Mutating a nanobody against a TipAS domain protein

The target was a TipAS antibiotic-recognition domain-containing protein from Campylobacterales, possibly a single domain of it: MKTNEYIDSCKIALKKEQEKSLLETNNWSHVNKEEVHKNWNLLYAKIAEELDTLNPLDTKAQDFISEHYKIVSVFYKPSKEAYIGMSLFYKEDEGMKTFHKSFHIKMLDFLEEAISIYAYKNL

The starting binder was a 124-residue nanobody: QVQLVESGGGLVQAGGSLTLSCVASGRTDDPFLMGWFRQAPGKEREFVAAINWVDGSTNYADSVKGRFTISRDDAKNTVYLQMNSLKPEETAVYYCAAFFFVIKGGLLKFKVYWGQGTQVTVSS

Predicted starting complex, target first:
């Protein structure tokens, strides 16, 4: 379980890094919106098919998160804290919450845990 | 900026069928996902079915798999929900939803637009 201080630092890192990236890339002008949509939906459909039996620690789960990290890296490469903050943002923002639940009711809890594991190991 | 108009709701006997439709208008770009949610009195809005606008793949809540089918009309930004073998507990207001990619407040997010809802009543 994460402390409130650490949770806050992850949210700050997310906001800071995204703001810096927007400034440096002229509002993410390099990003192909349609391709990002396609890749995100494809990945989440794959995760949803297996999610009922998938453990966040499993190699397959971490491979899915590696693909998720590649998708977000199209925008910028988030730090450990920013990437964890992203999973927390998904659970707080109503649009993101609704989007993730449309794939699987457990998607948000899975991503929070699996992203944390990935971030500590690889970032 | 986006209007979603549902139709096809009504009163049906248990075991019966209904087809819902939803037309999206007010934008020139396609949504990346459209779907159906429902809300029974005193309960939270719950996911029913969705269809990916890019590749046509579908996803269903476990409670409706095998009985409900979501489909789309590519030409008209219209999504359909065929509901077969309806049960009384499926009485609810059914809402169409459309998801678009947005950047707001410096954050990447998906904006969901909702229809007004259409009542489905399944009598025993």
């Amino acid at each position: 379980m994460k402390t409130n201080e650490y949770i806050d630092s992850c949210k700050i890192a997310l906001k800071k890094e995204q703001e810096k990236s927007l400034l440096e890339t002229n509002n993410w002008s390099h990003v192909n919106k349609e391709e990002v949509h396609k890749n995100w939906n494809l990945l989440y459909a794959k995760i949803a098919e297996e999610l009922d039996t998938l453990n966040p620690l499993d190699t397959k789960a971490q491979d899915f998160i590696s693909e998720h990290y590649k998708i977000v890296s199209v925008f910028y490469k988030p730090s450990k804290e920013a990437y964890i903050g992203m999973s927390l943002f998904y659970k707080e923002d109503e649009g993101m919450k609704t989007f993730h639940k449309s794939f699987h009711i457990k998607m948000l809890d899975f991503l929070e845990e699996a992203i944390s594991i990935y971030a500590y190991k690889n970032l | 900026q986006v209007q979603l108009v549902e139709s096809g709701g009504g009163l049906v006997q248990a075991g019966g069928s209904l087809t819902l439709s939803c037309v999206a208008s007010g934008r020139t770009d396609d949504p990346f996902l459209m779907g159906w949610f429902r809300q029974a009195p005193g309960k939270e809005r719950e996911f029913v079915a969705a269809i990916n606008w890019v590749d046509g793949s579908t996803n269903y809540a476990d409670s409706v798999k095998g009985r409900f089918t979501i489909s789309r009309d590519d030409a008209k930004n219209t999504v359909y929900l065929q509901m077969n073998s309806l049960k009384p507990e499926e009485t609810a207001v059914y809402y169409c939803a459309a998801f678009f990619f947005v950047i707001k407040g410096g954050l990447l997010k998906f904006k969901v637009y909702w229809g007004q809802g259409t009542q489905v009543t399944v009598s025993s």

The site was mostly helical, combining aromatic target residues such as Trp28, Trp40, Phe89 and Phe99 with polar ones such as His37, Asn41, Asp93 and Ser102. The nanobody met it with all three CDR loops and part of its framework. Residues are numbered sequentially along each chain, not by an antibody scheme.

All structures and binding effects here were computed, and none was tested experimentally. Each variant was built on and compared with the reference, meaning the best design so far, initially the starting nanobody.

The first variant carried Leu107→Thr in CDR3, where leucine had packed against the target's Leu14 and Phe89. It was predicted to bind worse. The model could not place it reliably, but a shorter, more polar side chain probably suited this hydrophobic patch poorly.

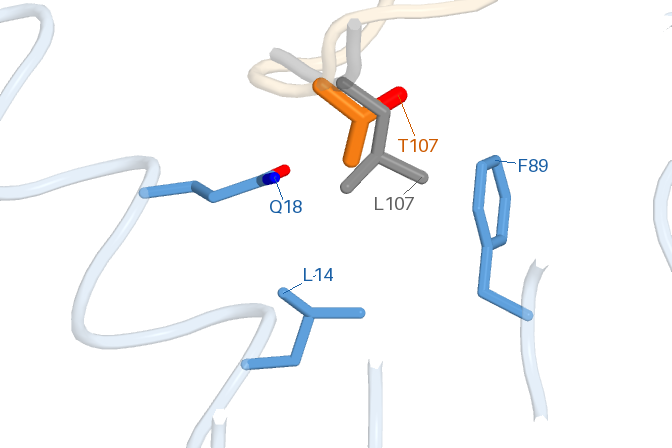
Leu107→Thr is shown with target Leu14, Gln18 and Phe89, with the old side chain gray, the new one orange and target residues blue. Here and below, any dashes link polar atoms that lie close in one sampled model; the text counts only contacts that most of the models share.

In CDR1, Phe32→Asn removed a ring that lay against the target's His37 and Phe99. Predicted affinity hardly moved, and the reference stayed. Asparagine touched His37 and hydrogen-bonded to it through the backbone, but left Phe99, suggesting that the ring was dispensable here.

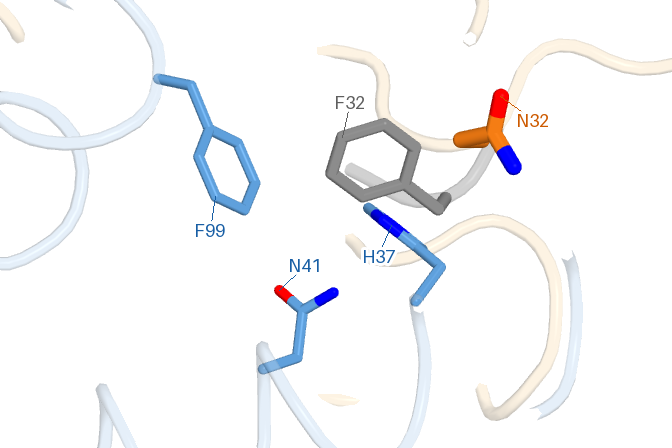
Phe32→Asn is shown with target His37, Asn41 and Phe99.

Leu33→Glu in CDR1 was paired with Gly106→Arg in CDR3. The leucine had rested on target Phe99, while the glycine only grazed target Gln18 and Leu22. By the model, this variant was less likely to bind, and its placement was uncertain. An acid beside an aromatic ring could have been costly, as could the loss of glycine's flexibility, but the two effects could not be separated.

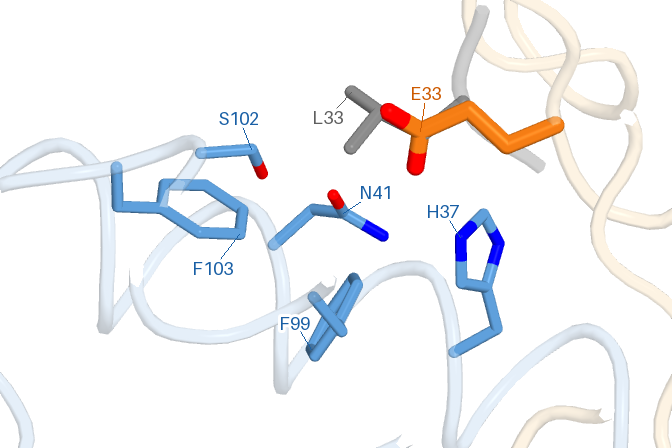
Leu33→Glu is shown with target His37, Asn41, Phe99, Ser102 and Phe103.

Lys109→Leu replaced a CDR3 lysine that lay along the target's Phe89 and Met96 and formed a salt bridge with its Asp93. The mutation was computed to be unfavorable. No dependable complex emerged, though leucine, which can pack but has no charge, presumably could not make up for the salt bridge.

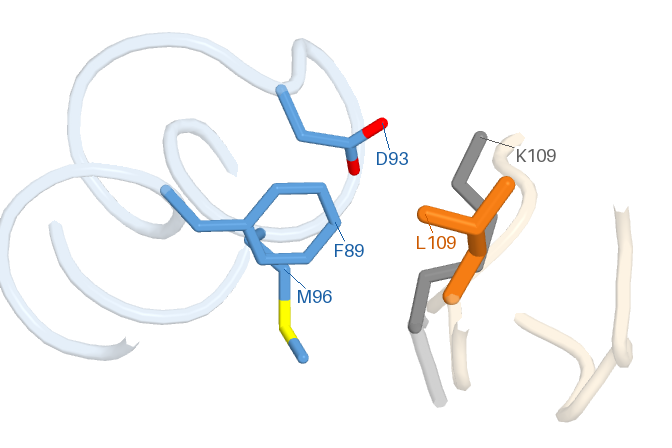
Lys109→Leu is shown with target Phe89, Asp93 and Met96.

Phe99→Lys and Phe101→Gln together changed two CDR3 rings, the former on the target's Thr98 and Phe99, the latter on its His37. Predicted affinity decreased, and the binding geometry was unresolved. Polar side chains may have sacrificed useful packing, although neither mutation could be blamed individually.

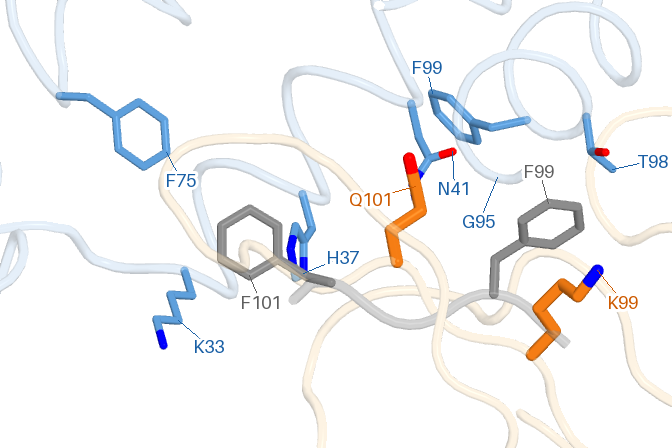
Phe99→Lys and Phe101→Gln are shown with target Lys33, His37, Asn41, Phe75, Gly95, Thr98 and Phe99.

Leu33→Arg revisited the CDR1 leucine that touched target Phe99. This variant was predicted to bind far better and became the reference. Arginine kept that contact, extended to target Ser102 and Phe103, and hydrogen-bonded to the side chain and backbone of Ser102. Its long stem and hydrogen-donating tip apparently suited a spot both aromatic and polar. That seemed to outweigh the loss of binder Asn59's hydrogen bonds to the target backbone and of binder Phe110's contact with Trp40.

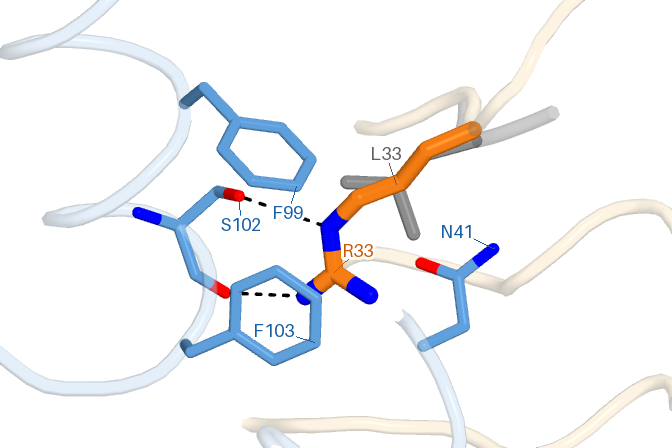
Leu33→Arg is shown with target Asn41, Phe99, Ser102 and Phe103.

Phe110→Tyr added a hydroxyl to a CDR3 ring seated on the target's Met96 and Phe99. Predicted affinity increased, and the mutation was carried forward. Tyrosine retained both contacts while packing against and hydrogen-bonding to target His37, a likely source of the gain. Nearby, binder Arg33 gained a hydrogen bond to Asn41, and binder Phe32 shifted toward Lys33 and Glu34.

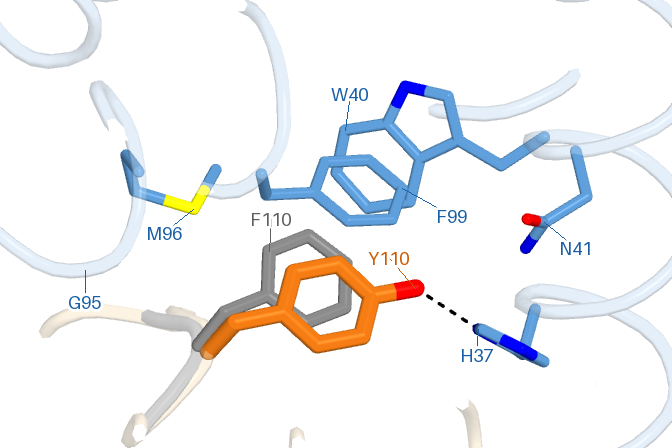
Phe110→Tyr is shown with target His37, Trp40, Asn41, Gly95, Met96 and Phe99.

Ile103→Val shortened a CDR3 side chain touching the target's Leu22 and Trp28. The variant was about level by the score and was not adopted. Valine reached the same partners, so isoleucine's extra carbon seemed to add little.

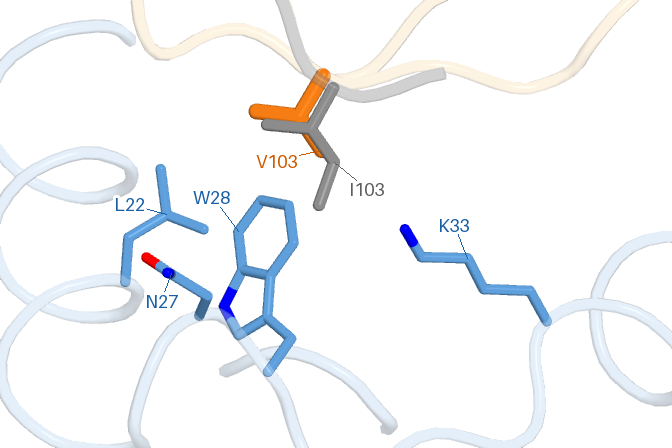
Ile103→Val is shown with target Leu22, Asn27, Trp28 and Lys33.

Tyr110→Leu exchanged the ring that hydrogen-bonded to target His37 and packed on Met96 and Phe99. The result was inferior by the score. Leucine touched target Gly95, Met96 and Phe99 but lost His37 entirely, supporting the idea that hydrophobic packing was only part of this position's job.

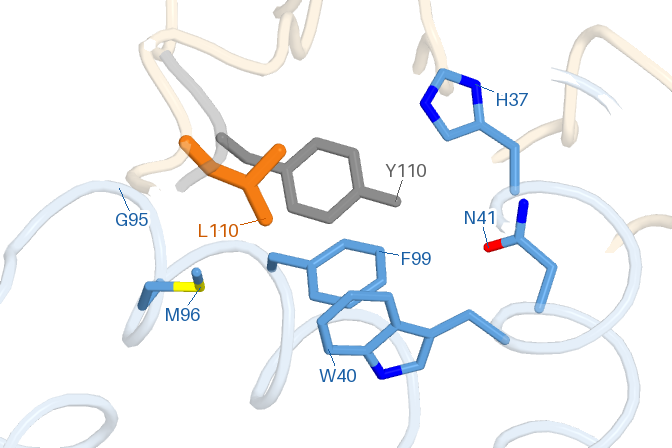
Tyr110→Leu is shown with target His37, Trp40, Asn41, Gly95, Met96 and Phe99.

In CDR2, Asn52→Ser trimmed a residue that touched and hydrogen-bonded to target Asn41. The model saw little difference in binding, so asparagine remained. Serine scarcely reached target His37 or Asn41, implying that the original hydrogen bond contributed little on balance.

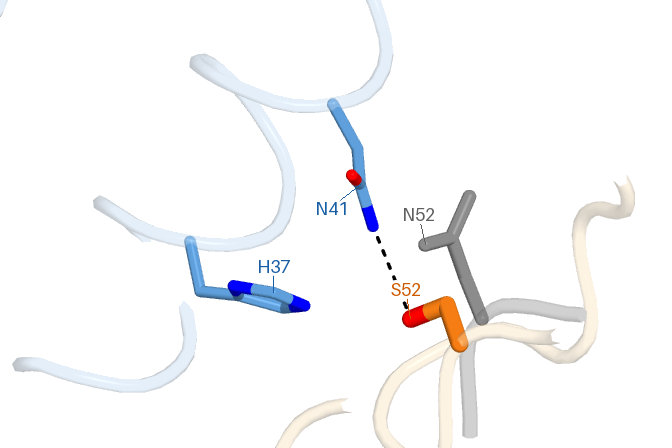
Asn52→Ser is shown with target His37 and Asn41.

Phe101→Leu altered a CDR3 ring that by then lay against the target's Lys33, Val36 and Trp40. The mutation was computed to be favorable and joined the reference. Leucine kept only the Lys33 contact, so the contacts did not explain the gain; perhaps the smaller side chain fitted with less strain.

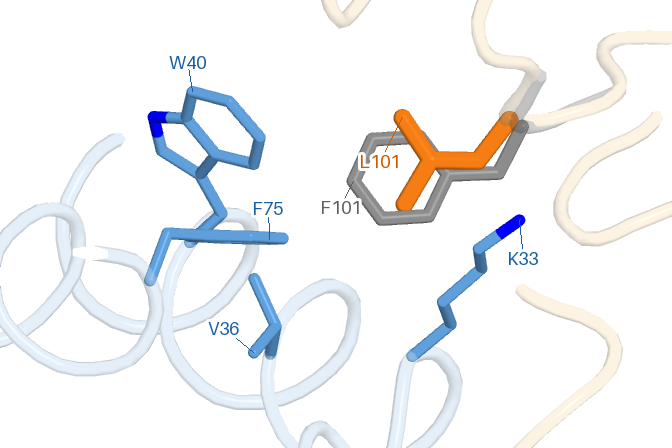
Phe101→Leu is shown with target Lys33, Val36, Trp40 and Phe75.

Another variant combined Asn52→Asp with Ile103→Val. In the current reference, the asparagine hydrogen-bonded to target His37 and touched Asn41, while the isoleucine met Leu22 and Trp28. The pair was superior by the score, and both were retained. Each new residue preserved those contacts, while the binder's Asp55 and Ser57 gained hydrogen bonds to Asn41 and its Phe47 reached Lys101. Valine alone had been neutral in an earlier reference, which hinted that aspartate helped organize CDR2, but aspartate was never tried alone.

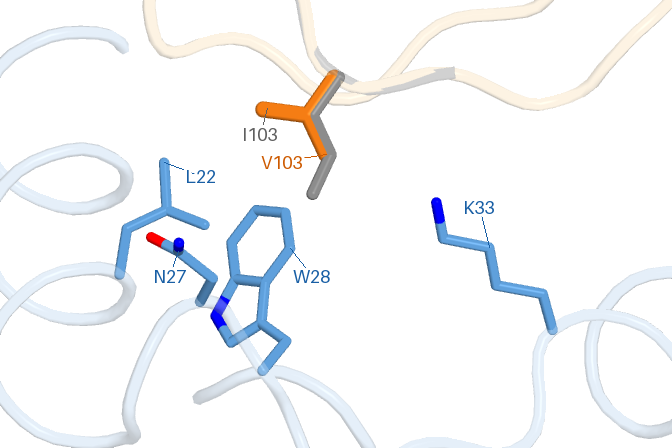
Ile103→Val, one mutation of the pair, is shown with target Leu22, Asn27, Trp28 and Lys33.

Leu108→Phe and Val112→Ala were made together in CDR3. The leucine had packed among target Trp28, Trp40 and Phe75, with a backbone hydrogen bond to Gln18, and the valine against Glu94 and Gly95. The model rated this variant less likely to bind. Phenylalanine added target Val36 but lost the Gln18 bond, alanine merely brushed Gly95, and binder Asn59 lost its hydrogen bonds to the target backbone. Crowding at one position or lost packing at the other could have been responsible.

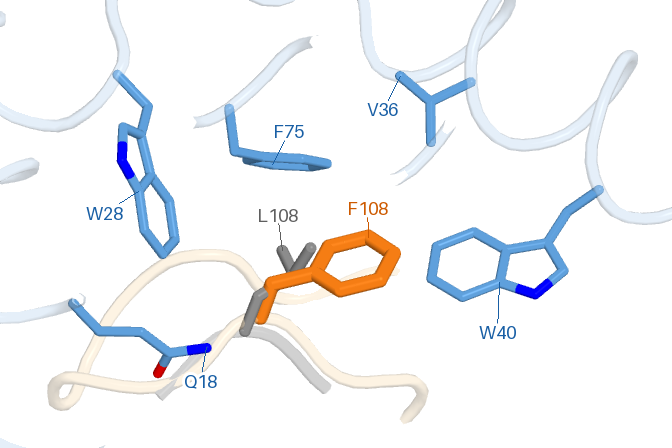
Leu108→Phe is shown with target Gln18, Trp28, Val36, Trp40 and Phe75.

Tyr110→Met came with Val112→His. The tyrosine had bonded to target His37 and packed on Trp40, Met96 and Phe99, while the valine bordered Glu94 and Gly95. Predicted affinity fell sharply. Methionine kept only Met96 and Phe99, and histidine added Thr98 to valine's partners. Losing the His37 bond echoed the Leu110 variant, though the bulkier histidine may also have contributed.

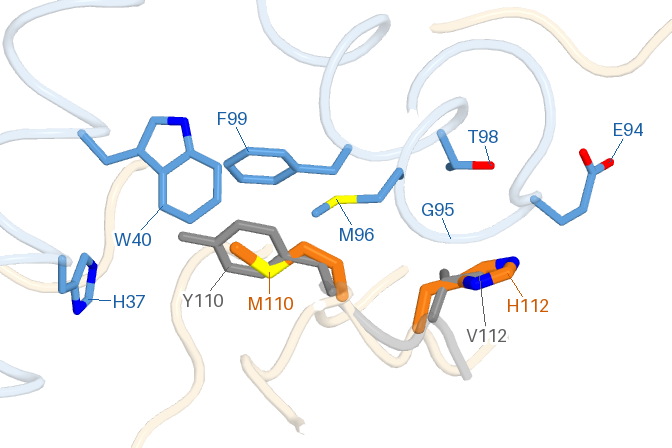
Tyr110→Met and Val112→His are shown with target His37, Trp40, Glu94, Gly95, Met96, Thr98 and Phe99.

Asp52→Glu and Val112→Met lengthened two side chains, the first bonded to target His37 and touching Asn41, the second against Glu94 and Gly95. This variant was predicted to bind much worse. Glutamate held the His37 bond but left Asn41, methionine moved to Thr98, and binder Arg33 lost its bond to the Ser102 backbone. The extra length at either position may have disturbed the fit.

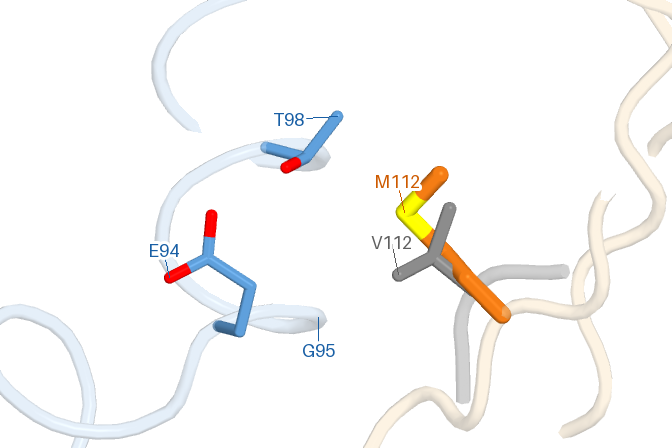
Val112→Met is shown with target Glu94, Gly95 and Thr98.

The best design carried Leu33→Arg, Asn52→Asp, Phe101→Leu, Ile103→Val and Phe110→Tyr. It had a confidently modeled interface and was predicted to bind far better than the start: QVQLVESGGGLVQAGGSLTLSCVASGRTDDPFRMGWFRQAPGKEREFVAAIDWVDGSTNYADSVKGRFTISRDDAKNTVYLQMNSLKPEETAVYYCAAFFLVVKGGLLKYKVYWGQGTQVTVSS

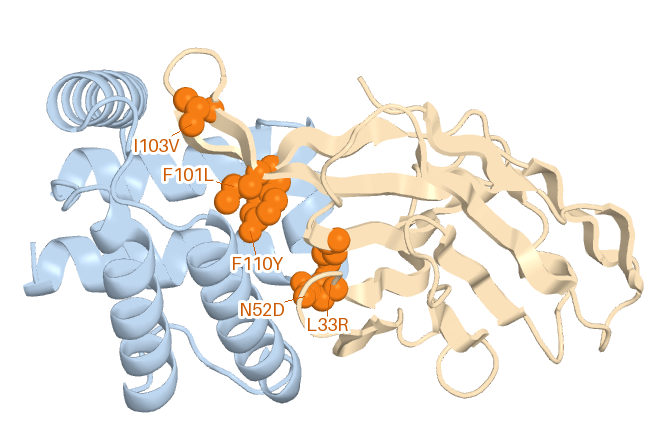
The final complex is shown with the target pale blue, the binder pale orange and the side chains that differ from the start as orange spheres.

Against this target, the predictions favor side chains that combine packing with a well-placed polar group: binder Arg33 spanning target Phe99 and Ser102, Tyr110 linking Met96 and Phe99 to His37, and Lys109 pairing with Asp93. They also favor hydrophobic residues in CDR3, with leucine at binder positions 101 and 107 and either valine or isoleucine at 103. Binder positions 32 and 52 tolerate small polar residues, and Asp52 is favored together with Val103. The predictions argue against threonine at 107 and leucine at 109 or 110. Binder Phe99, Gly106, Leu108 and Val112 are best kept, and glutamate at 33 or 52 avoided, though that evidence comes only from paired mutations.